# Substitutions in a minibinder against a DUF192 domain-containing protein

The binder covered a patch of a DUF192 domain-containing protein from Rhodobacterales where a short helix, several strands and their neighbouring loops meet. This surface offered aromatic and aliphatic side chains for packing, backbone groups for hydrogen bonding, and a few charged residues.

Target sequence: MAGLIGPRRMAASAVVALVAFAGPAAAPAASGACPTDRIDIALEGGADRVRVAAFAVEIADTPEERAQGLMNRTDLAQDAGMLFVFERPRPVAFWMKDTPLSLDMLFFGPDGRLCGLVERAEPYTLDPRHSDCDTLAVLEIHGGLAERLGIGLGARARHAAFGDEGAAWPCSVARPPEAG

Starting minibinder, 75 residues: GAYYPNLDEEPKDPKSKKVVKLAKEEVGKFDVKKNMLKSAKKMKKIFEKKGINVEKDPVLAILFYAAMIKFAAER

In silico complex, binder last:
Amino acid sequence: MAGLIGPRRMAASAVVALVAFAGPAAAPAASGACPTDRIDIALEGGADRVRVAAFAVEIADTPEERAQGLMNRTDLAQDAGMLFVFERPRPVAFWMKDTPLSLDMLFFGPDGRLCGLVERAEPYTLDPRHSDCDTLAVLEIHGGLAERLGIGLGARARHAAFGDEGAAWPCSVARPPEAG
Amino acid sequence: GAYYPNLDEEPKDPKSKKVVKLAKEEVGKFDVKKNMLKSAKKMKKIFEKKGINVEKDPVLAILFYAAMIKFAAER
Repeated sequence: MAGLIGPRRMAASAVVALVAFAGPAAAPAASGACPTDRIDIALEGGADRVRVAAFAVEIADTPEERAQGLMNRTDLAQDAGMLFVFERPRPVAFWMKDTPLSLDMLFFGPDGRLCGLVERAEPYTLDPRHSDCDTLAVLEIHGGLAERLGIGLGARARHAAFGDEGAAWPCSVARPPEAG
Repeated sequence: GAYYPNLDEEPKDPKSKKVVKLAKEEVGKFDVKKNMLKSAKKMKKIFEKKGINVEKDPVLAILFYAAMIKFAAER
């Protein structure tokens, strides 16, 4: 059923992210703008090196897109996900209705820091999973990837949805700022 | 997965209001905690007889399930 175009901005190109960047030059020297179809997550623990996980994302930023999510989706590249974007930060909940893939749910606050994490949500389950934090965006990726990549609470994401002012990792900054 | 709506706020549009109201009225007829999917299937038939097909609209679908879960927990 491809009536009008949705999801928006179908610019989900394959990104090399899951090959795990080993170096500090995770992104080209951008002019300070983030592509909407990519989200970068700084990986903690690399004292001498900044490691970045990058995902190609489809955006769900309308009520219909967020309600559909990854329902009935049987394919998702290992370096791909869906980024749900909300108009205002608030606690949110997500579920696995009609969802055949096991997913990790990464809840990001308005500053782009991971404030809630659900790992390996079981396919087809209807119990809501609550963020329990003010959430501006949610990234869904293959279940188990957060653990494999070492993505934990406080992880900093870079994406246009978080803006630059107040962001823990602004789009204008190629490398994650040093943690305080 | 998909967004699960916050039902602490009443929906603004008439179709969504009707879905939430009907779910509240009908959920007591079922043991939702024992078998949610079976209860949902039967409730959808009741909604269809009242002219509401929640499966055709993903926003209505998530409101239907979210309301069913919320109101079953309140009983």

The binder's first four residues formed backbone hydrogen bonds with the target, while its third helix lay against the target's short helix and Trp95. Each candidate was ranked against the best design so far. All structures and binding effects described here were computed, and none was measured.

## Tyr4Leu

Binder Tyr4, in the N-terminal loop, lay against target Ala93, Phe94, Trp95 and Pro128. Replacing it with leucine was expected to enhance affinity, and the substitution was carried forward. Leucine kept the backbone hydrogen bond to Ala93 and all the packing except that with Phe94, while binder Ile69 gained contact with Trp95. The smaller side chain may have let its neighbours settle differently.

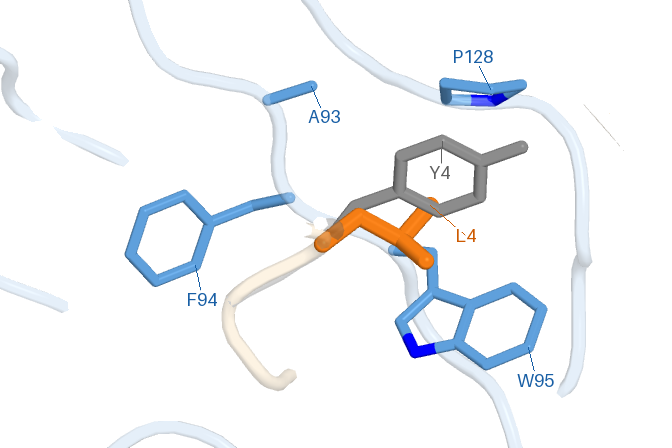
Tyr4Leu beside target Ala93, Phe94, Trp95 and Pro128, with the old side chain gray, the new one orange and target residues blue. In every panel, a dashed line is a polar contact in that particular model; the text counts only contacts that most of the models share.

## Ile69Met

Ile69, in the binder's third helix, touched target Trp95. Methionine here was predicted to be very harmful and was not kept. It reached target Pro128 as well as Trp95, so lost contact did not explain the result. One possible cost was the ordering of a more flexible chain.

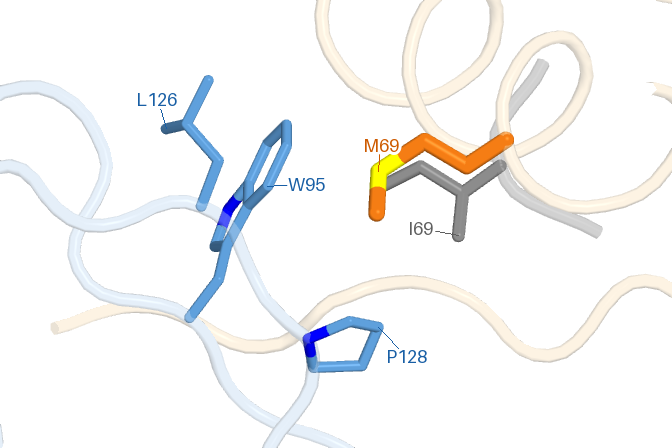
Ile69Met with target Trp95, Leu126 and Pro128.

## Met68Ile

The adjacent binder residue, Met68, had no lasting contact with the target. Its exchange for isoleucine was predicted to be harmless but no improvement, so methionine stayed. Isoleucine also remained clear of the target, which probably accounted for the indifference.

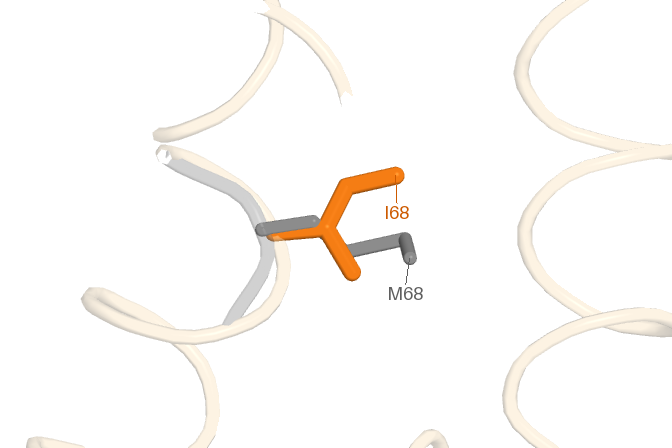
Met68Ile, with no target residue near enough to be drawn.

## Glu9Pro

This candidate put proline in place of Glu9, a binder loop residue that formed a salt bridge with target Arg88. The substitution was expected to reduce affinity and was set aside. The salt bridge disappeared, and binder Val59 and Ile69 lost their contacts, although others formed elsewhere. Both the missing charge and a stiffer loop could have contributed.

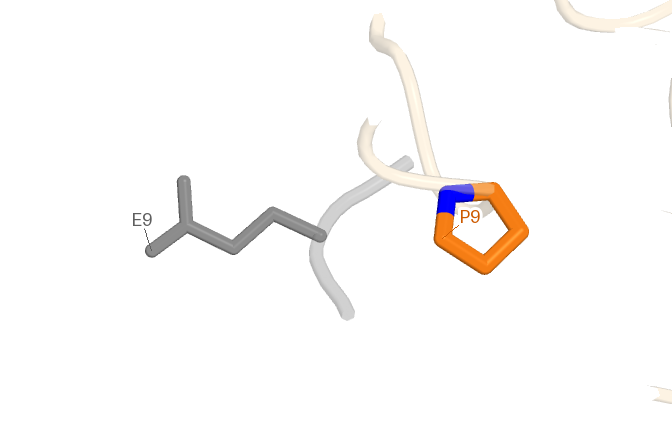
Glu9Pro with the two binders superimposed and no target residue near enough to be drawn.

## Val59Ile

Binder Val59, early in the third helix, rested on Pro63 and Glu64 of the target's helix. Isoleucine, only one carbon larger, was predicted to be harmful, and valine was retained. The new side chain held neither contact, suggesting that the extra bulk fitted poorly against this helix.

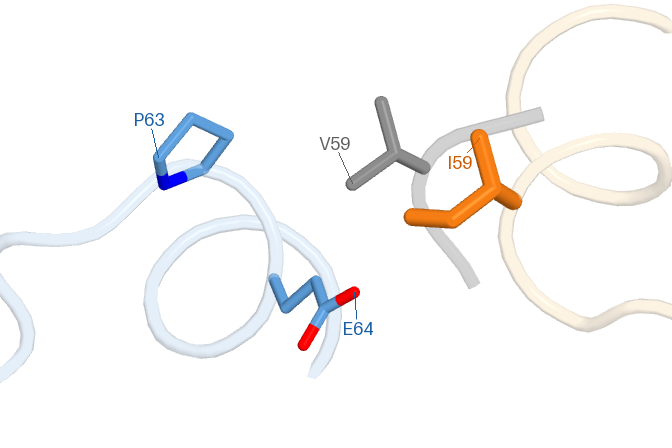
Val59Ile with target Pro63 and Glu64.

## Leu37Glu

Leu37, in the binder's second helix, met target Leu126. A change to glutamate was expected to reduce affinity and was dropped. Glutamate still touched Leu126, but a carboxylate was probably a poor partner for that nonpolar side chain. Binder Tyr3 also lost a hydrogen bond to target Arg90, and binder Ile69 left target Trp95.

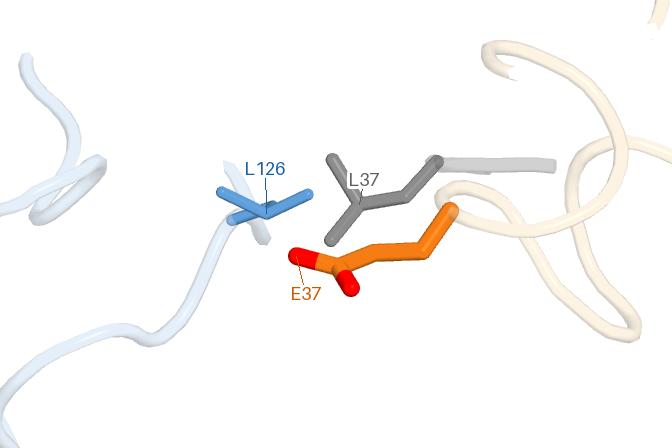
Leu37Glu with target Leu126.

## Ala2Ile

Binder Ala2 touched target Met71 and shared a backbone hydrogen bond with target Trp95. Isoleucine at this position was predicted to be severely harmful and was not adopted. The binder could no longer be placed reliably on the target, perhaps because the site lacked room for a branched side chain.

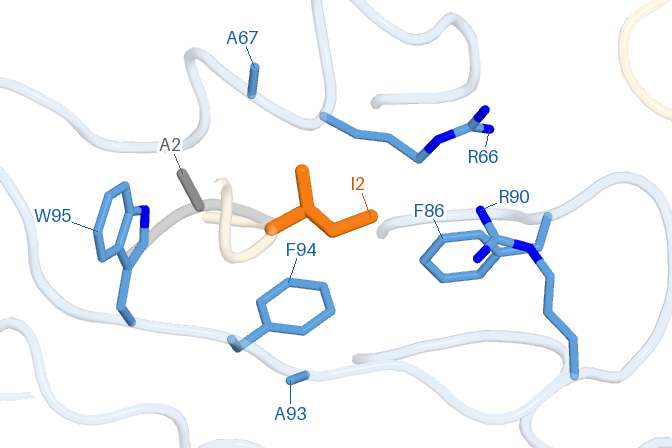
Ala2Ile with target residues including Arg66, Ala67, Phe94 and Trp95.

## Tyr3Arg/Val59Leu

Arginine replaced binder Tyr3, which lay among target Arg66, Phe86, Val92 and Phe94, and leucine replaced binder Val59 beside target Pro63 and Glu64. The pair was expected to reduce affinity sharply and was discarded. No dependable binding geometry emerged. A positive charge in a largely nonpolar site flanked by arginines was a plausible cause, but neither substitution was tested alone.

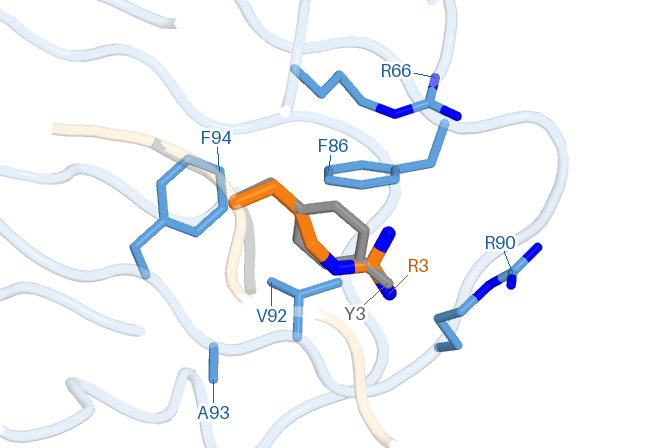
Tyr3Arg with target Arg66, Phe86, Arg90, Val92, Ala93 and Phe94.

## Ala61Asp/Ile69Leu

In the binder's third helix, Ala61, which had no steady target partner, became aspartate, and Ile69, on target Trp95, became leucine. Together they were predicted to be helpful, and both joined Leu4 in the best design so far. Asp61 stayed off the target and Leu69 still met Trp95, so the contacts offered no explanation. Leucine's shape may have suited the indole ring, but the credit could not be divided.

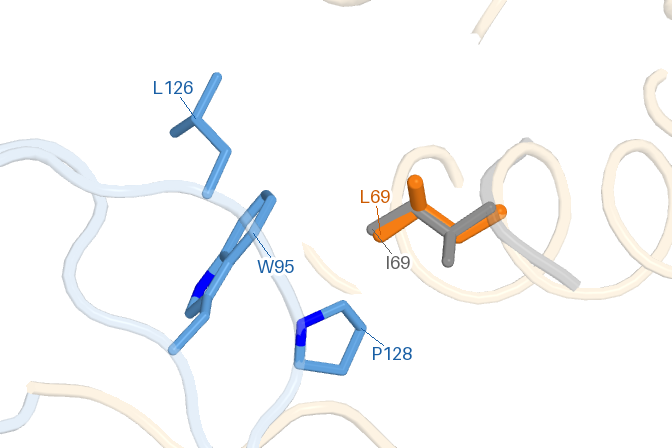
Ile69Leu with target Trp95, Leu126 and Pro128.

## Gly1Glu

Binder Gly1 used its backbone to form hydrogen bonds with target Leu70 and Glu140. Glutamate in its place was expected to reduce affinity greatly, and glycine stayed. The new residue added hydrogen bonds and packed against target residues including Phe84, Phe94, Met96 and Leu103, but it brought its charge close to Glu140. Repulsion and the burial of a carboxylate probably outweighed the added contacts.

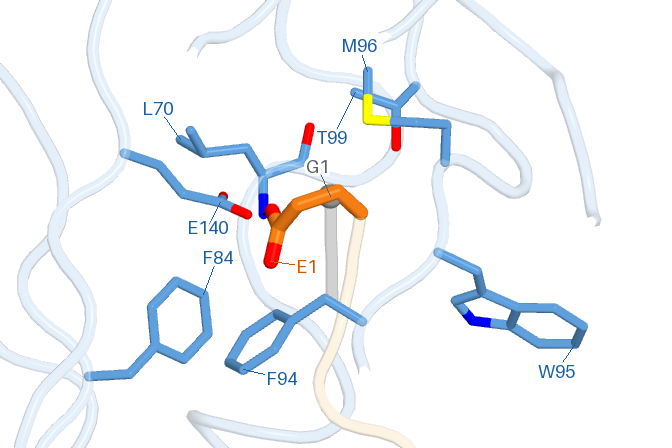
Gly1Glu with target residues including Leu70, Phe84, Met96, Thr99 and Glu140.

## Leu4Tyr

Binder Leu4, in contact with target Ala93, Trp95 and Pro128, was changed back to tyrosine, now alongside Asp61 and Leu69. The reversal was predicted to be helpful and was carried forward. The ring regained target Phe94, binder Gly1 bonded to target Thr99, and binder Leu69 reached target Leu126, although binder Glu9 and Met36 lost contacts. Since the opposite exchange had been favored earlier, the preference at position 4 may have depended on the third helix.

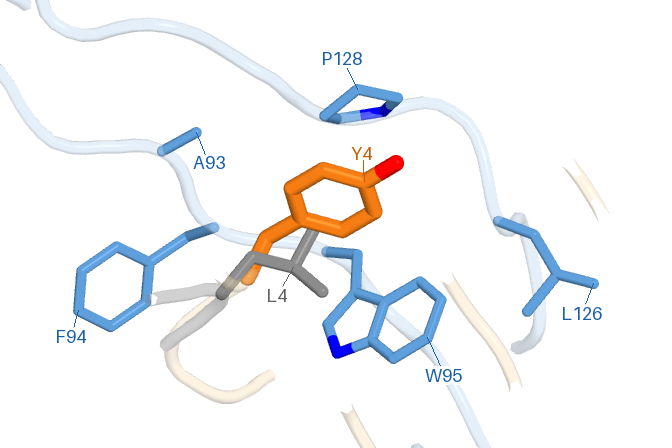
Leu4Tyr with target Ala93, Phe94, Trp95, Leu126 and Pro128.

## Tyr4Phe/Ala66Leu

This candidate removed the hydroxyl from binder Tyr4, which lay along target Ala93 to Trp95 and Pro128, and enlarged binder Ala66, on Trp95, to leucine. The combination was predicted to be very harmful and was not kept. Phe4 preserved the tyrosine's contacts, whereas Leu66 lost Trp95 and binder Leu69 lost target Leu126. Crowding at position 66 seemed likely, though its effect was not isolated.

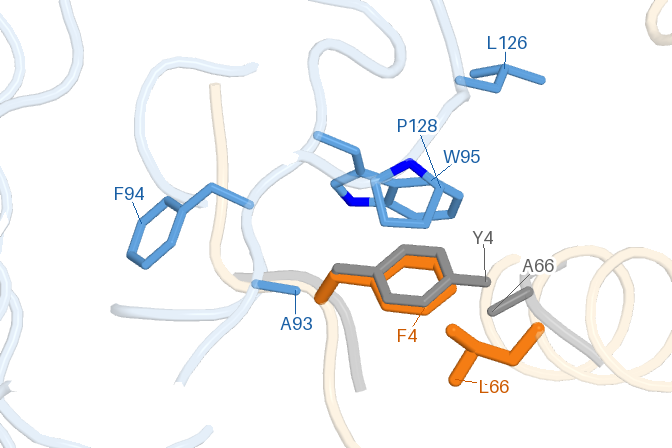
Tyr4Phe/Ala66Leu with target Ala93, Phe94, Trp95, Leu126 and Pro128.

## Pro58His

Binder Pro58 sat near the start of the third helix, against target Glu64. With histidine there, affinity was expected to fall steeply, so proline remained. His58 found no stable partner and the binder shifted: its Val59 and Ile62 left the target's helix, and its Leu60 and Phe64 touched it instead. Proline's compact, rigid ring may have helped hold the two helices in register.

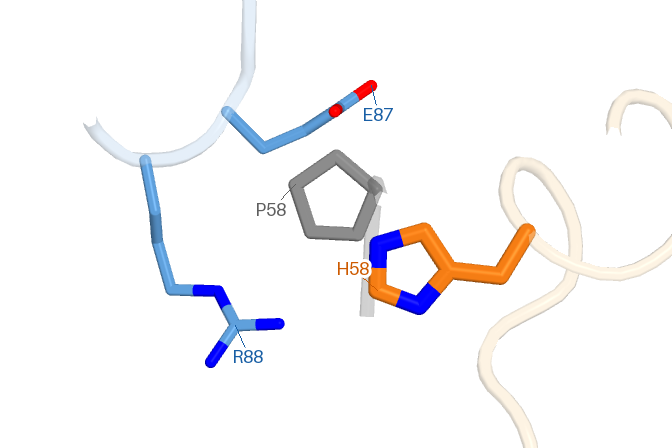
Pro58His with the two binders superimposed, beside target Glu87 and Arg88.

## Ala66Ser/Leu69Ile

Binder Ala66, on target Trp95, became serine, while binder Leu69, on target Leu126, returned to isoleucine. This pair was predicted to be strongly harmful and was rejected. Neither new residue maintained contact with the target, despite gains elsewhere in the binder. A polar hydroxyl at 66, altered branching at 69, or both could have loosened this nonpolar patch.

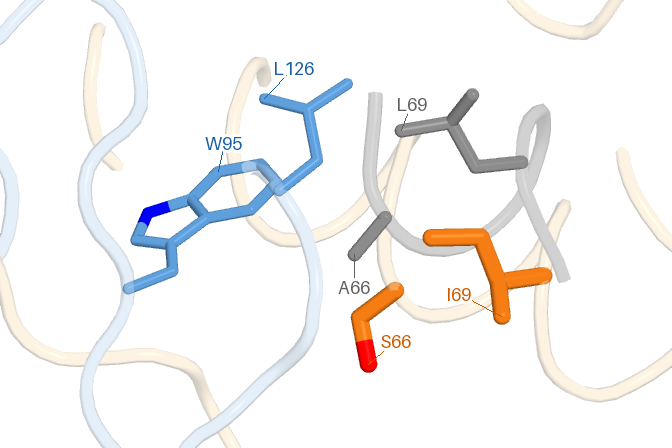
Ala66Ser/Leu69Ile with target Trp95 and Leu126.

## Tyr3Phe/Tyr4Phe

Phenylalanine replaced both binder Tyr3, whose partners included target Phe86 and Val92, and binder Tyr4, beside target Trp95 and Pro128. Removing the two hydroxyls was expected to reduce affinity, and the tyrosines were retained. Both positions kept their packing and backbone hydrogen bonds, leaving the result without a clear local cause. Elsewhere, contacts with target Trp95 and Leu126 were redistributed among binder residues.

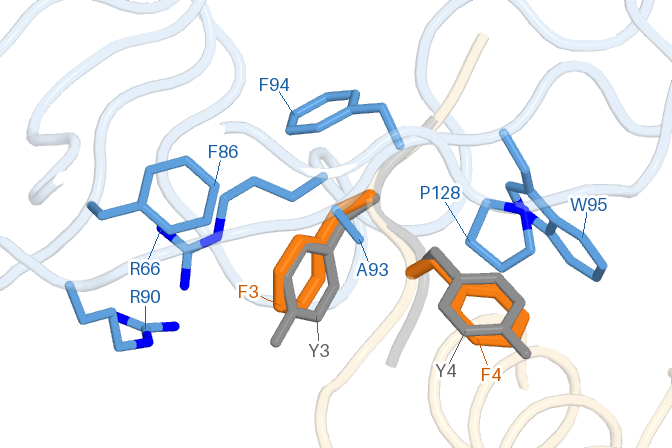
Tyr3Phe/Tyr4Phe with target residues including Arg66, Phe86, Arg90, Phe94 and Trp95.

## Ala2Gln

Glutamine was tried in place of binder Ala2, next to target Met71. It was predicted to be highly harmful and was not carried forward. Gln2 gave up Met71, packed against target Ala67 and Trp95, and formed hydrogen bonds with target Lys97 and Thr99. Binder Ile62 and Leu69 each lost a partner, hinting that the longer side chain was accommodated at the third helix's expense.

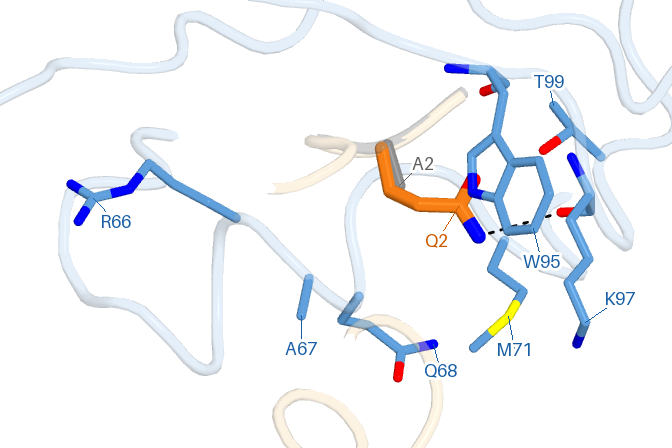
Ala2Gln with target residues including Ala67, Met71, Trp95, Lys97 and Thr99.

## Ala2Phe

Binder Ala2, still against target Met71 and bonded to the Trp95 backbone, was changed to phenylalanine. The substitution was expected to reduce affinity markedly, and alanine stayed. As with isoleucine, the model gave no trustworthy placement of the binder. Branched, polar and aromatic replacements had all fared badly, which pointed to size as the likely constraint.

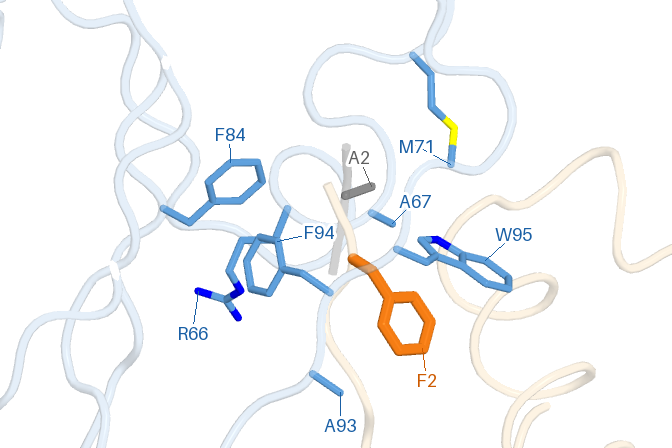
Ala2Phe with target residues including Ala67, Met71, Phe84, Phe94 and Trp95.

## The final design and the target's preferences

The best design overall was the Leu4Tyr candidate, which differed from the start only by Ala61Asp/Ile69Leu. It ranked far above the start, and its interface was predicted with confidence.

Final sequence: GAYYPNLDEEPKDPKSKKVVKLAKEEVGKFDVKKNMLKSAKKMKKIFEKKGINVEKDPVLDILFYAAMLKFAAER

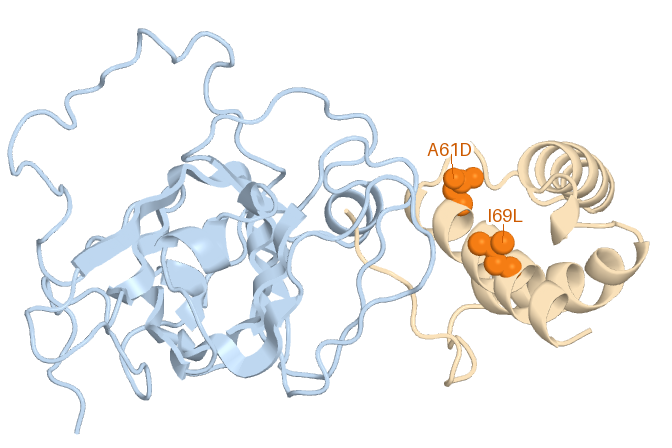
The final complex, with the target pale blue, the binder pale orange and the side chains of Ala61Asp/Ile69Leu as orange spheres.

The predictions favored a binder whose first four residues formed backbone hydrogen bonds with target Leu70, Trp95, Arg66 and Ala93, in that order. The preferred side chains were minimal at Gly1 and Ala2 and aromatic at Tyr3. Position 4 suited a sizeable hydrophobic group: tyrosine in the final setting, leucine in the starting one.

The third helix carried most of the remaining interface. Here the predictions favored compact Pro58 and Val59 against the target's helix, small Ala66 on target Trp95, and Leu69, introduced together with Asp61, on target Leu126. Binder Ile62 and Tyr65 also made contact but were never varied. Changes to avoid included added bulk at binder positions 2, 58 and 59, glutamate at 1 or 37, proline at 9 and methionine at 69. On this surface, a close fit of shape and charge appeared to matter more than additional contacts.